The target is a cystatin-type domain of kininogen-1 from the rat, Rattus norvegicus. Its binding site combines a hydrophobic patch, formed by a helix and a strand, with an acidic stretch of loop and helix.

Target sequence: CNDESLFQAVDTALKKYNAGLKSGNQFVLYQVTEGTKKDGSKTFYSFKYQIKEGNCSVQSGFAWQDCDFKDAEEAATGECTATLEKRRNNKFSIATQICNITPGK

The binder is a nanobody, with this starting sequence: QVQLQESGGGLVQAGGSLRLSCAASGYGFSTYAMAWYRQAPGKEREFVAAIDTEGNTLYADSVKGRFTISRDNAKNTVYLQMNSLKPEDTAVYYCAARRREGFIRHLYWGQGTQVTVSS

Computed backbone of the complex, before any changes:
């Protein structure tokens, strides 16, 4: 996968995840651990990514890129698996996403 | 790359006020999210306040209601107004700038300015 398209897919997935949170802090991307691209009649990106709880509330207006990680012992962590379809103009729609969150201490 | 220089630190009595400034050099100041951090002796550097490119602000709980972050993009400067200072606020205060570059979130630091609050 090229980094620009993979980033846009991961950014789309994480923004969707954060938008679904009703309270608490946004999660921030820690790393992408696996990523593949499948071309056919439609183009799909499948990837795994790790997230950690940040210091920005979901009401703050901050994008996840501008948030720091919360203190490591206190931060919740998560691992997400997602598949997104690439649309025109480097936009993506989510086909599947599952995130498993481990609470912080 | 951006270079940052803090000023405005000093010695102040508890209950007093200080205003810190952070002057940025380089192009594109308005595209950076700006933040203040502090580090007391023997402690890890901790987050104090941040302001993004659209003017949204965020504060650590320990300073909320007492500190105000602001920015002046025409002067390439970010400010931290510190009111109702407590001895616990004594630290070196660092300005930071955050730039997004795909997966990379660059964080650039200033040199620091000492704030000492006496009881």
């Amino acid at each position: 996968c090229n980094d620009e398209s993979l980033f846009q897919a991961v950014d789309t997935a994480l923004k969707k995840y954060n938008a679904g949170l009703k309270s608490g802090n946004q999660f921030v991307l820690y790393q992408v651990t696996e990523g593949t691209k499948k071309d056919g009649s439609k183009t799909f990106y499948s990837f795994k990514y790790q997230i950690k709880e940040g210091n920005c509330s979901v009401q703050s207006g901050f994008a996840w890129q501008d948030c720091d990680f919360k203190d490591a012992e206190e931060a919740a962590t998560g691992e997400c698996t997602a598949t997104l379809e690439k649309r025109r103009n480097n936009k993506f729609s989510i086909a599947t996403q599952i995130c498993n969150i481990t609470p912080g201490k | 790359q951006v270079q940052l220089q803090e000023s405005g630190g000093g010695l102040v009595q508890a209950g007093g006020s200080l205003r810190l400034s952070c002057a940025a050099s380089g192009y594109g100041f308005s595209t950076y999210a700006m933040a203040w951090y502090r580090q007391a002796p023997g402690k890890e550097r901790e987050f104090v306040a941040a302001i993004d490119t659209e003017g949204n602000t965020l504060y650590a709980d320990s300073v909320k209601g007492r500190f105000t972050i602001s920015r002046d993009n025409a002067k390439n400067t970010v400010y931290l107004q510190m009111n109702s200072l407590k001895p616990e606020d004594t630290a070196v205060y660092y300005c930071a700038a955050r730039r997004r570059e795909g997966f990379i979130r660059h964080l650039y630091w200033g040199q620091g300015t000492q704030v000492t609050v006496s009881s």

Numbering is sequential along each chain. All structures and outcomes here are computed rather than measured. Each mutant is made from, and compared with, the running best, initially the starting design.

## Mutant 1: position 58

With tryptophan in place of Leu58, in the nanobody's CDR2 loop, the design ranks far worse. Leucine rests against the target's Asn55, Cys56 and Phe62. The mutant cannot be placed reliably on the target, so crowding by the larger ring is only a guess.

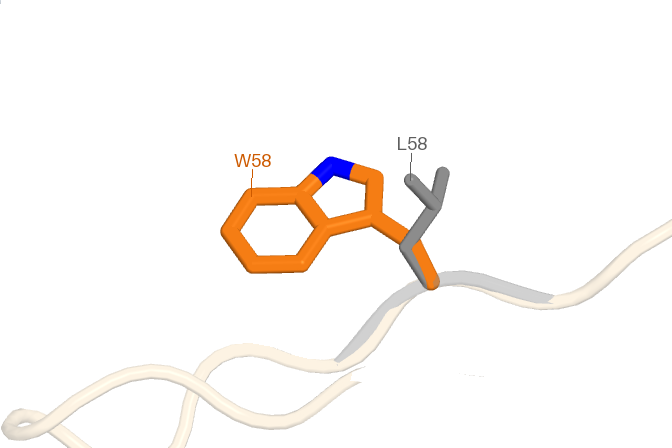
Tryptophan (new side chain, orange) in place of Leu58 (old, gray), with the old binder overlaid on the new pose and no target residue (otherwise blue) close enough to draw. The close-ups each come from a single predicted structure, whose polar contacts are dashed; a bond that most other predictions lack is treated as absent in the text.

## Mutant 2: positions 33, 56 and 100

Threonine in place of Ala33 (CDR1), arginine in place of Asn56 (CDR2) and tryptophan in place of Arg100 (CDR3) give slightly higher predicted affinity. Thr33 adds a hydrogen bond to the target's Asp66, while Arg56 keeps asparagine's contacts. Trp100 trades a salt bridge to Asp66 for contact with the target's Leu29 and Trp64 and a hydrogen bond to its Gln65 backbone. No single edit can take the credit, and all three enter the running best.

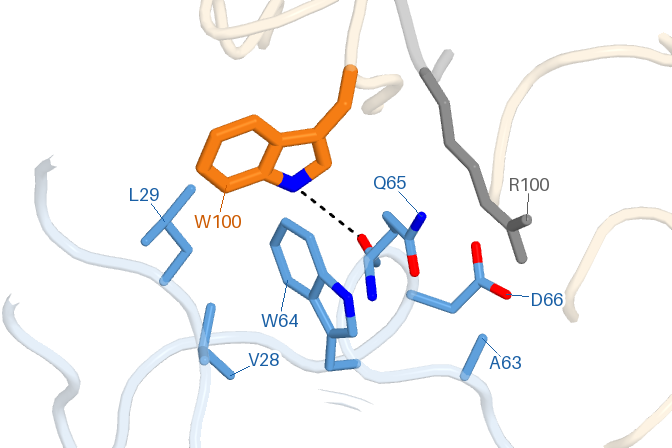
Tryptophan in place of Arg100, near target Leu29, Trp64, Gln65 and Asp66.

## Mutant 3: positions 33, 56 and 98

Valine in place of Thr33, asparagine in place of Arg56 and phenylalanine in place of Arg98 (CDR3) are together predicted to destabilize the complex. Val33 and Phe98 touch the target's Asp66, but both positions lose their hydrogen bonds to it. That may contribute, although the effects cannot be separated. None is kept.

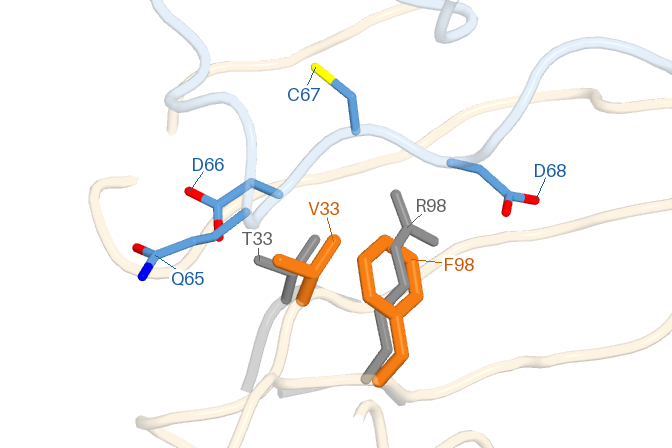
Phenylalanine in place of Arg98 and valine in place of Thr33, near target Asp66, Cys67 and Asp68.

## Mutant 4: position 98

Leucine in place of Arg98 leaves predicted affinity about the same. Arginine hydrogen-bonds to the target's Asp66 backbone and touches Asp68, whereas leucine simply leans on Asp66. The bond seems dispensable, but the running best is unchanged.

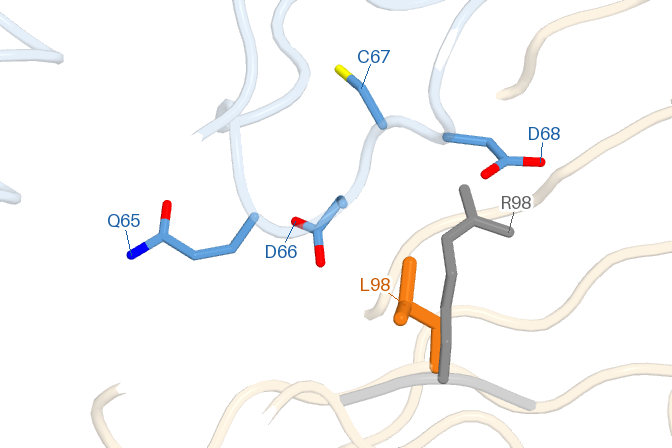
Leucine in place of Arg98, near target Asp66 and Asp68.

## Mutant 5: position 58

Isoleucine in place of Leu58 ranks about level and is not adopted. Both side chains meet the target's Asn55, Cys56 and Phe62, consistent with their similar size and hydrophobicity.

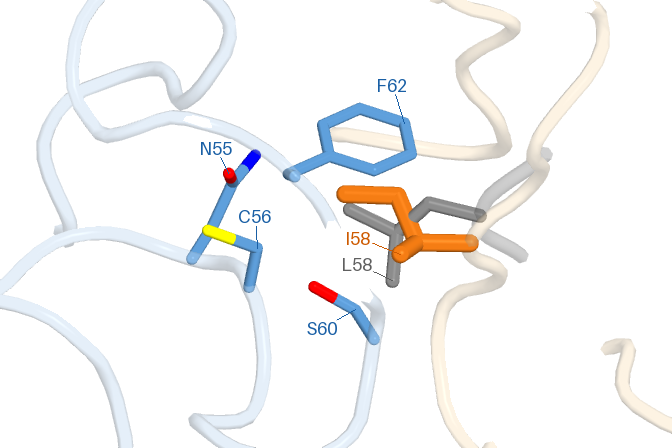
Isoleucine in place of Leu58, near target Asn55, Cys56 and Phe62.

## Mutant 6: position 52

With asparagine in place of Asp52, in CDR2, the nanobody is predicted to bind more tightly. Aspartate holds a negative charge close to the target's Asp66. Asparagine has nearly the same shape and still touches the target's Phe62, but donates a hydrogen bond to Asp66, probably turning repulsion into attraction. This becomes the running best.

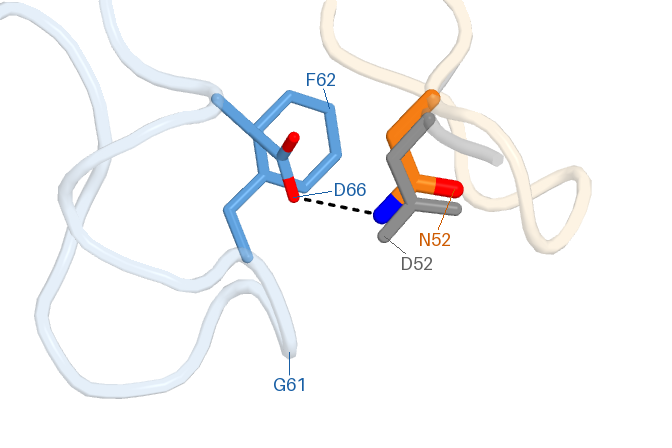
Asparagine in place of Asp52, near target Phe62 and Asp66.

## Mutant 7: position 98

Leucine in place of Arg98, now alongside Asn52, ranks slightly better and is carried forward. Again a hydrogen bond to the target's Asp66 backbone gives way to simple contact. Perhaps arginine's charge is less useful once the binder's Asp52 is gone, but the difference is small.

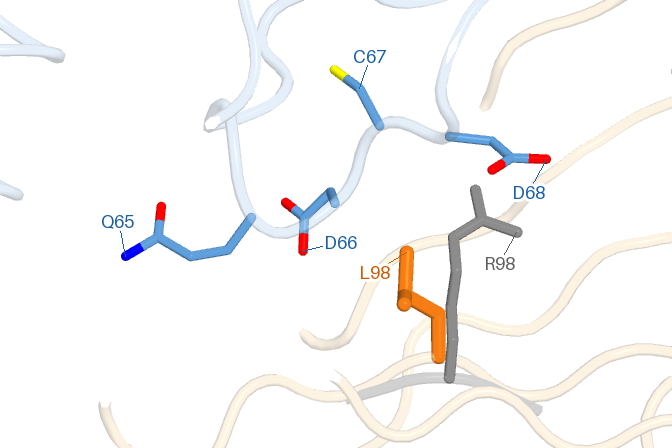
Leucine in place of Arg98, beside target Gln65 through Asp68.

## Mutant 8: position 33

Predicted affinity hardly moves with alanine in place of Thr33. Alanine touches the target's Asp66 without hydrogen-bonding to it, suggesting that threonine's bond adds little here. Thr33 stays.

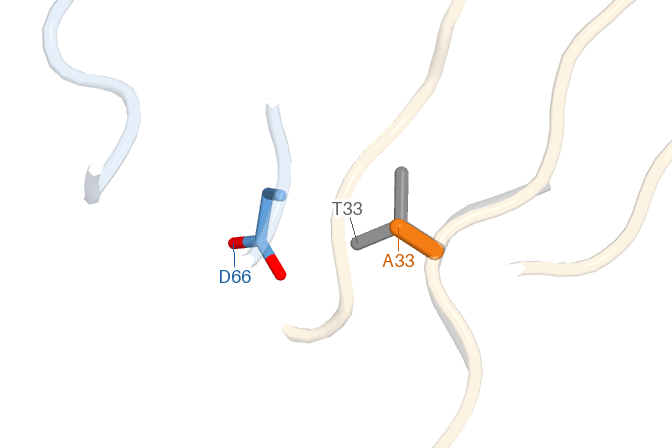
Alanine in place of Thr33, near target Asp66.

## Mutant 9: position 57

Leucine in place of Thr57, in CDR2, ranks about the same and is not kept. Threonine only grazes the target's Phe62, and leucine merely brushes Ser60 and Phe62, so the extra hydrophobic surface probably goes unused.

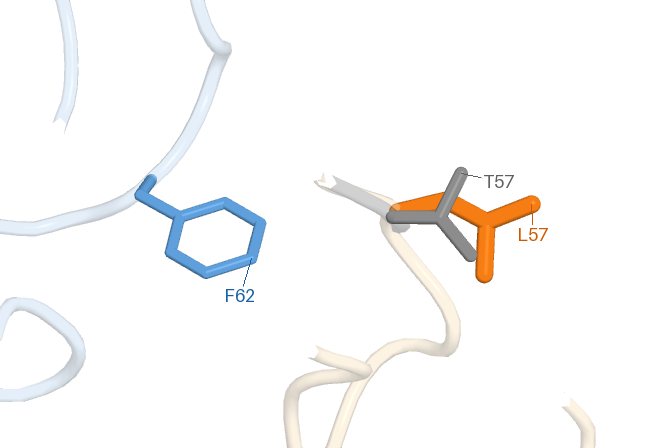
Leucine in place of Thr57, near target Phe62.

## Mutant 10: positions 33, 58 and 98

Valine in place of Thr33, isoleucine in place of Leu58 and tyrosine in place of Leu98 leave predicted affinity essentially unchanged. Val33 loses the hydrogen bond to the target's Asp66, Tyr98 gains one to that residue's backbone, and Ile58 adds contact with the target's Asn55. These changes may offset each other or each be minor. The running best stands.

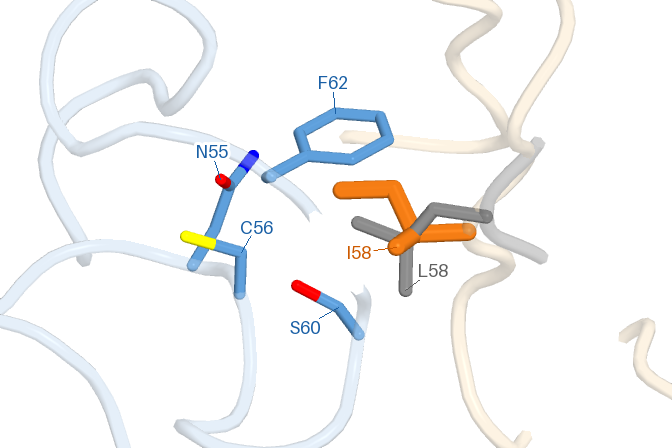
Isoleucine in place of Leu58, beside target Asn55, Cys56 and Phe62.

## Mutant 11: positions 50, 102 and 103

With tyrosine in place of Ala50 (CDR2), valine in place of Gly102 and methionine in place of Phe103 (both CDR3), binding is predicted to be far weaker. Ala50 touches only the target's Phe62, while tyrosine also reaches Asn55, Cys56 and Asp68. Val102 remains peripheral, and Met103 loses the target's Val10 and Leu29. Tyrosine's bulk may disturb the fit, but it is not tested alone. All three are dropped.

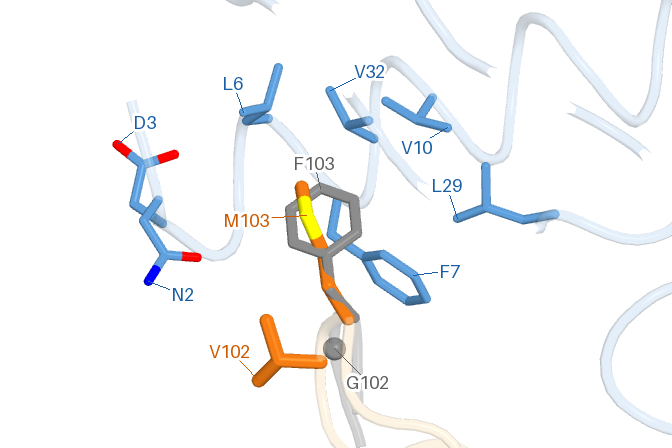
Methionine in place of Phe103 and valine in place of Gly102, near target Leu6, Phe7, Val10 and Leu29.

## Mutant 12: position 52

Leucine in place of Asn52 ranks far worse. It still touches the target's Phe62 and Asp66 but cannot hydrogen-bond to the latter, and framework residue Tyr37 loses its bond to the target's Asp68. Covering a carboxylate with hydrocarbon is likely costly, and Asn52 stays.

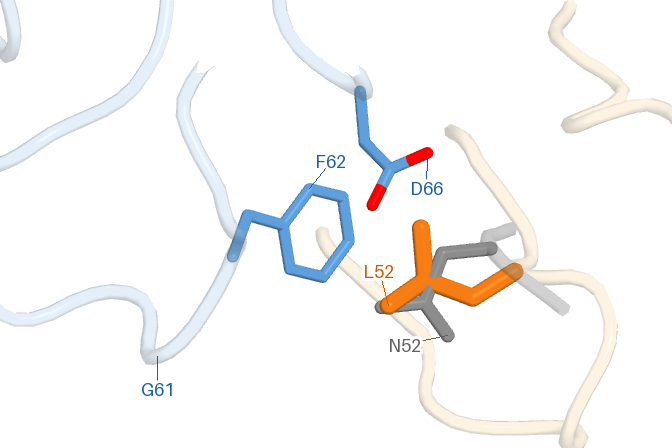
Leucine in place of Asn52, near target Phe62 and Asp66.

## Mutant 13: position 103

On its own, methionine in place of Phe103 is predicted to bind about as tightly. It gives up the target's Val10 and Leu29 but still covers Leu6, Phe7 and Val32, which apparently suffices. Mutant 11's loss therefore seems to involve its other edits. Phe103 is retained.

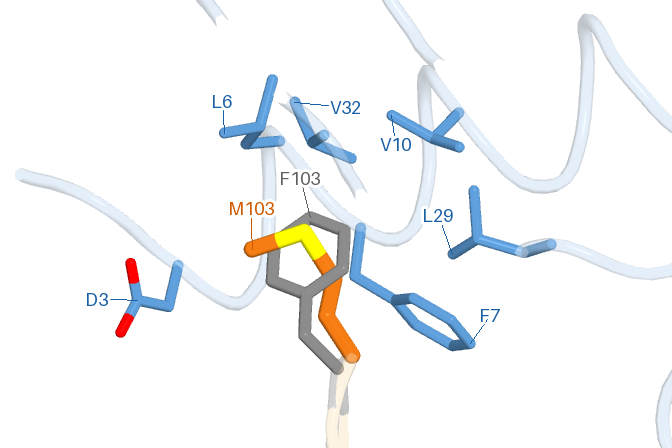
Methionine in place of Phe103, near target Leu6, Phe7, Val10, Leu29 and Val32.

## Mutant 14: position 56

Histidine in place of Arg56 ranks about level and is not adopted. Both lie against the target's Gly61 and Phe62. Histidine adds a hydrogen bond to the Gly61 backbone, with no evident net benefit.

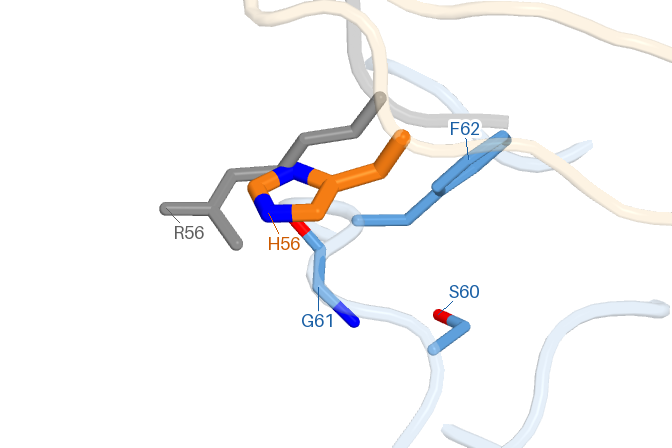
Histidine in place of Arg56, near target Gly61 and Phe62.

## Mutant 15: position 100

Predicted affinity is far lower with histidine in place of Trp100. The smaller, more polar ring keeps contact with the target's Trp64 and Gln65, including the backbone hydrogen bond, but no longer reaches Leu29. This suggests that broad hydrophobic coverage matters here. Trp100 stays.

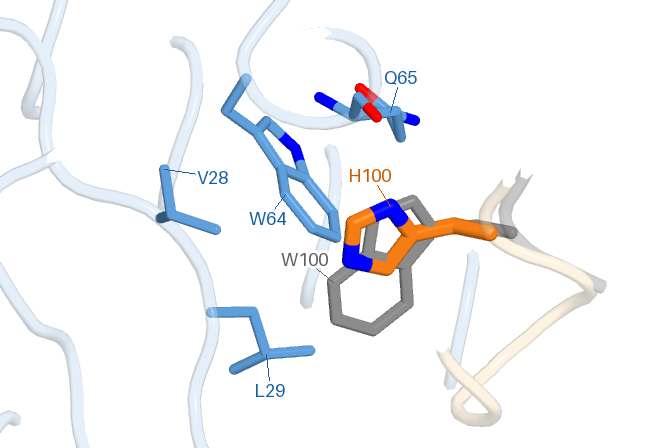
Histidine in place of Trp100, near target Leu29, Trp64 and Gln65.

## Mutant 16: positions 33, 57 and 58

Tyrosine in place of Thr33, phenylalanine in place of Thr57 and tyrosine in place of Leu58 are predicted to destabilize the complex greatly. Tyr33 loses the hydrogen bond to the target's Asp66, and Phe57 remains marginal. Tyr58 gains bonds to the target's Asn55 and Asp66 backbone, yet the binder's Ala50 and Asn52 lose contact with target Phe62. The rings may displace their neighbors, and none is kept.

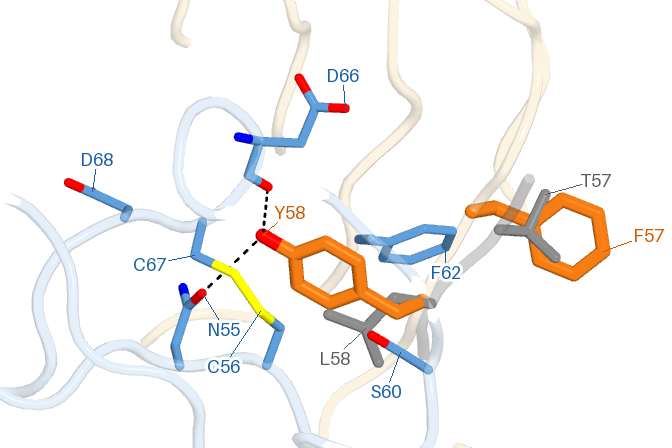
Tyrosine in place of Leu58 and phenylalanine in place of Thr57, near target Asn55, Phe62 and Asp66.

## Mutant 17: positions 54, 58 and 107

With leucine in place of Glu54 (CDR2), isoleucine in place of Leu58 and glutamate in place of Leu107 (CDR3), the design ranks worse and is set aside. Positions 54 and 107 make no consistent target contact before or after, and Ile58 still meets the target's Cys56 and Phe62. These contacts do not explain the decline.

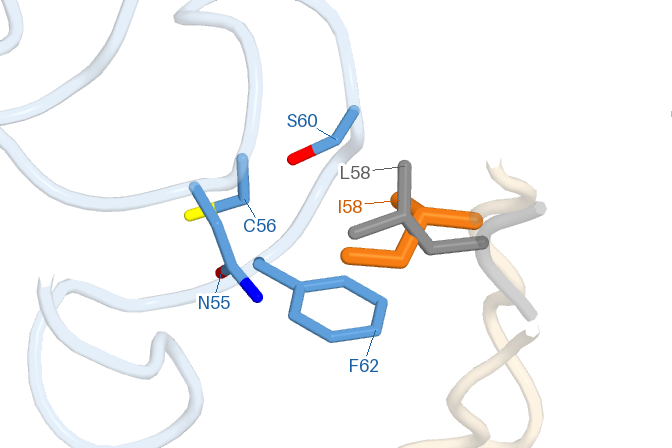
Isoleucine in place of Leu58, near target Cys56, Ser60 and Phe62.

## Mutant 18: position 52

Histidine in place of Asn52 is predicted to bind far more weakly and is not kept. The hydrogen bond to the target's Asp66 survives, but the binder's Ala50 and Leu58 lose target Phe62, and Trp100 loses target Leu29. The larger ring seems to bond at the expense of the surrounding fit.

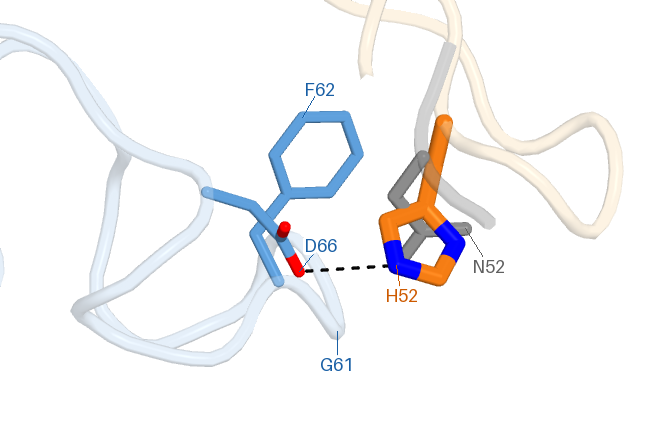
Histidine in place of Asn52, near target Phe62 and Asp66.

## Mutant 19: positions 58, 102 and 103

Valine in place of Leu58, tryptophan in place of Gly102 and valine in place of Phe103 rank far worse. Trp102 gains contact with the target's Glu4 and Phe7, but Val58 loses target Cys56, and Val103 retains only Phe7 and Leu29 of the hydrophobic patch. The valines may be too short or the tryptophan too bulky. None is carried forward.

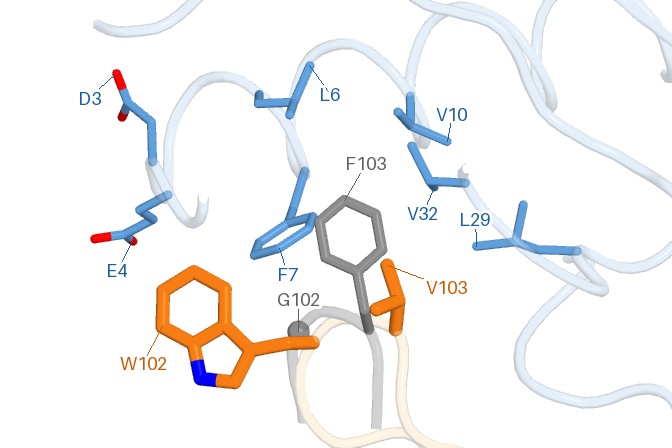
Valine in place of Phe103 and tryptophan in place of Gly102, near target Glu4, Phe7 and Leu29.

## The resulting design

The overall best is mutant 7, which ranks far better than the start and carries Thr33, Asn52, Arg56, Leu98 and Trp100.

Final sequence: QVQLQESGGGLVQAGGSLRLSCAASGYGFSTYTMAWYRQAPGKEREFVAAINTEGRTLYADSVKGRFTISRDNAKNTVYLQMNSLKPEDTAVYYCAALRWEGFIRHLYWGQGTQVTVSS

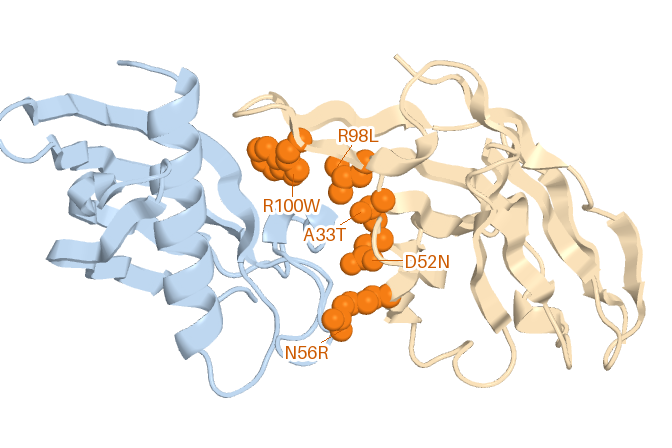
The final complex, with the target pale blue, the binder pale orange and side chains that differ from the start as orange spheres.

The predictions favor a binder that covers the target's hydrophobic surface with CDR3: tryptophan at position 100 against target Leu29 and Trp64, and phenylalanine or methionine at 103 against target Leu6, Phe7 and Val32. Beside the target's Asp66, they favor a compact, neutral hydrogen-bond donor, asparagine, at 52. Leucine or isoleucine suits position 58, next to target Cys56 and Phe62. The binder's Tyr37 and Arg105 supply a hydrogen bond and a salt bridge to target Asp68, though neither is varied, while positions 33, 56, 57 and 98 tolerate some change.

The predictions argue against aspartate, leucine or histidine at 52, histidine at 100 and tryptophan at 58. More tentatively, since the evidence comes from combined edits, they disfavor adding bulky rings around the target's Phe62, even when those rings bring new hydrogen bonds.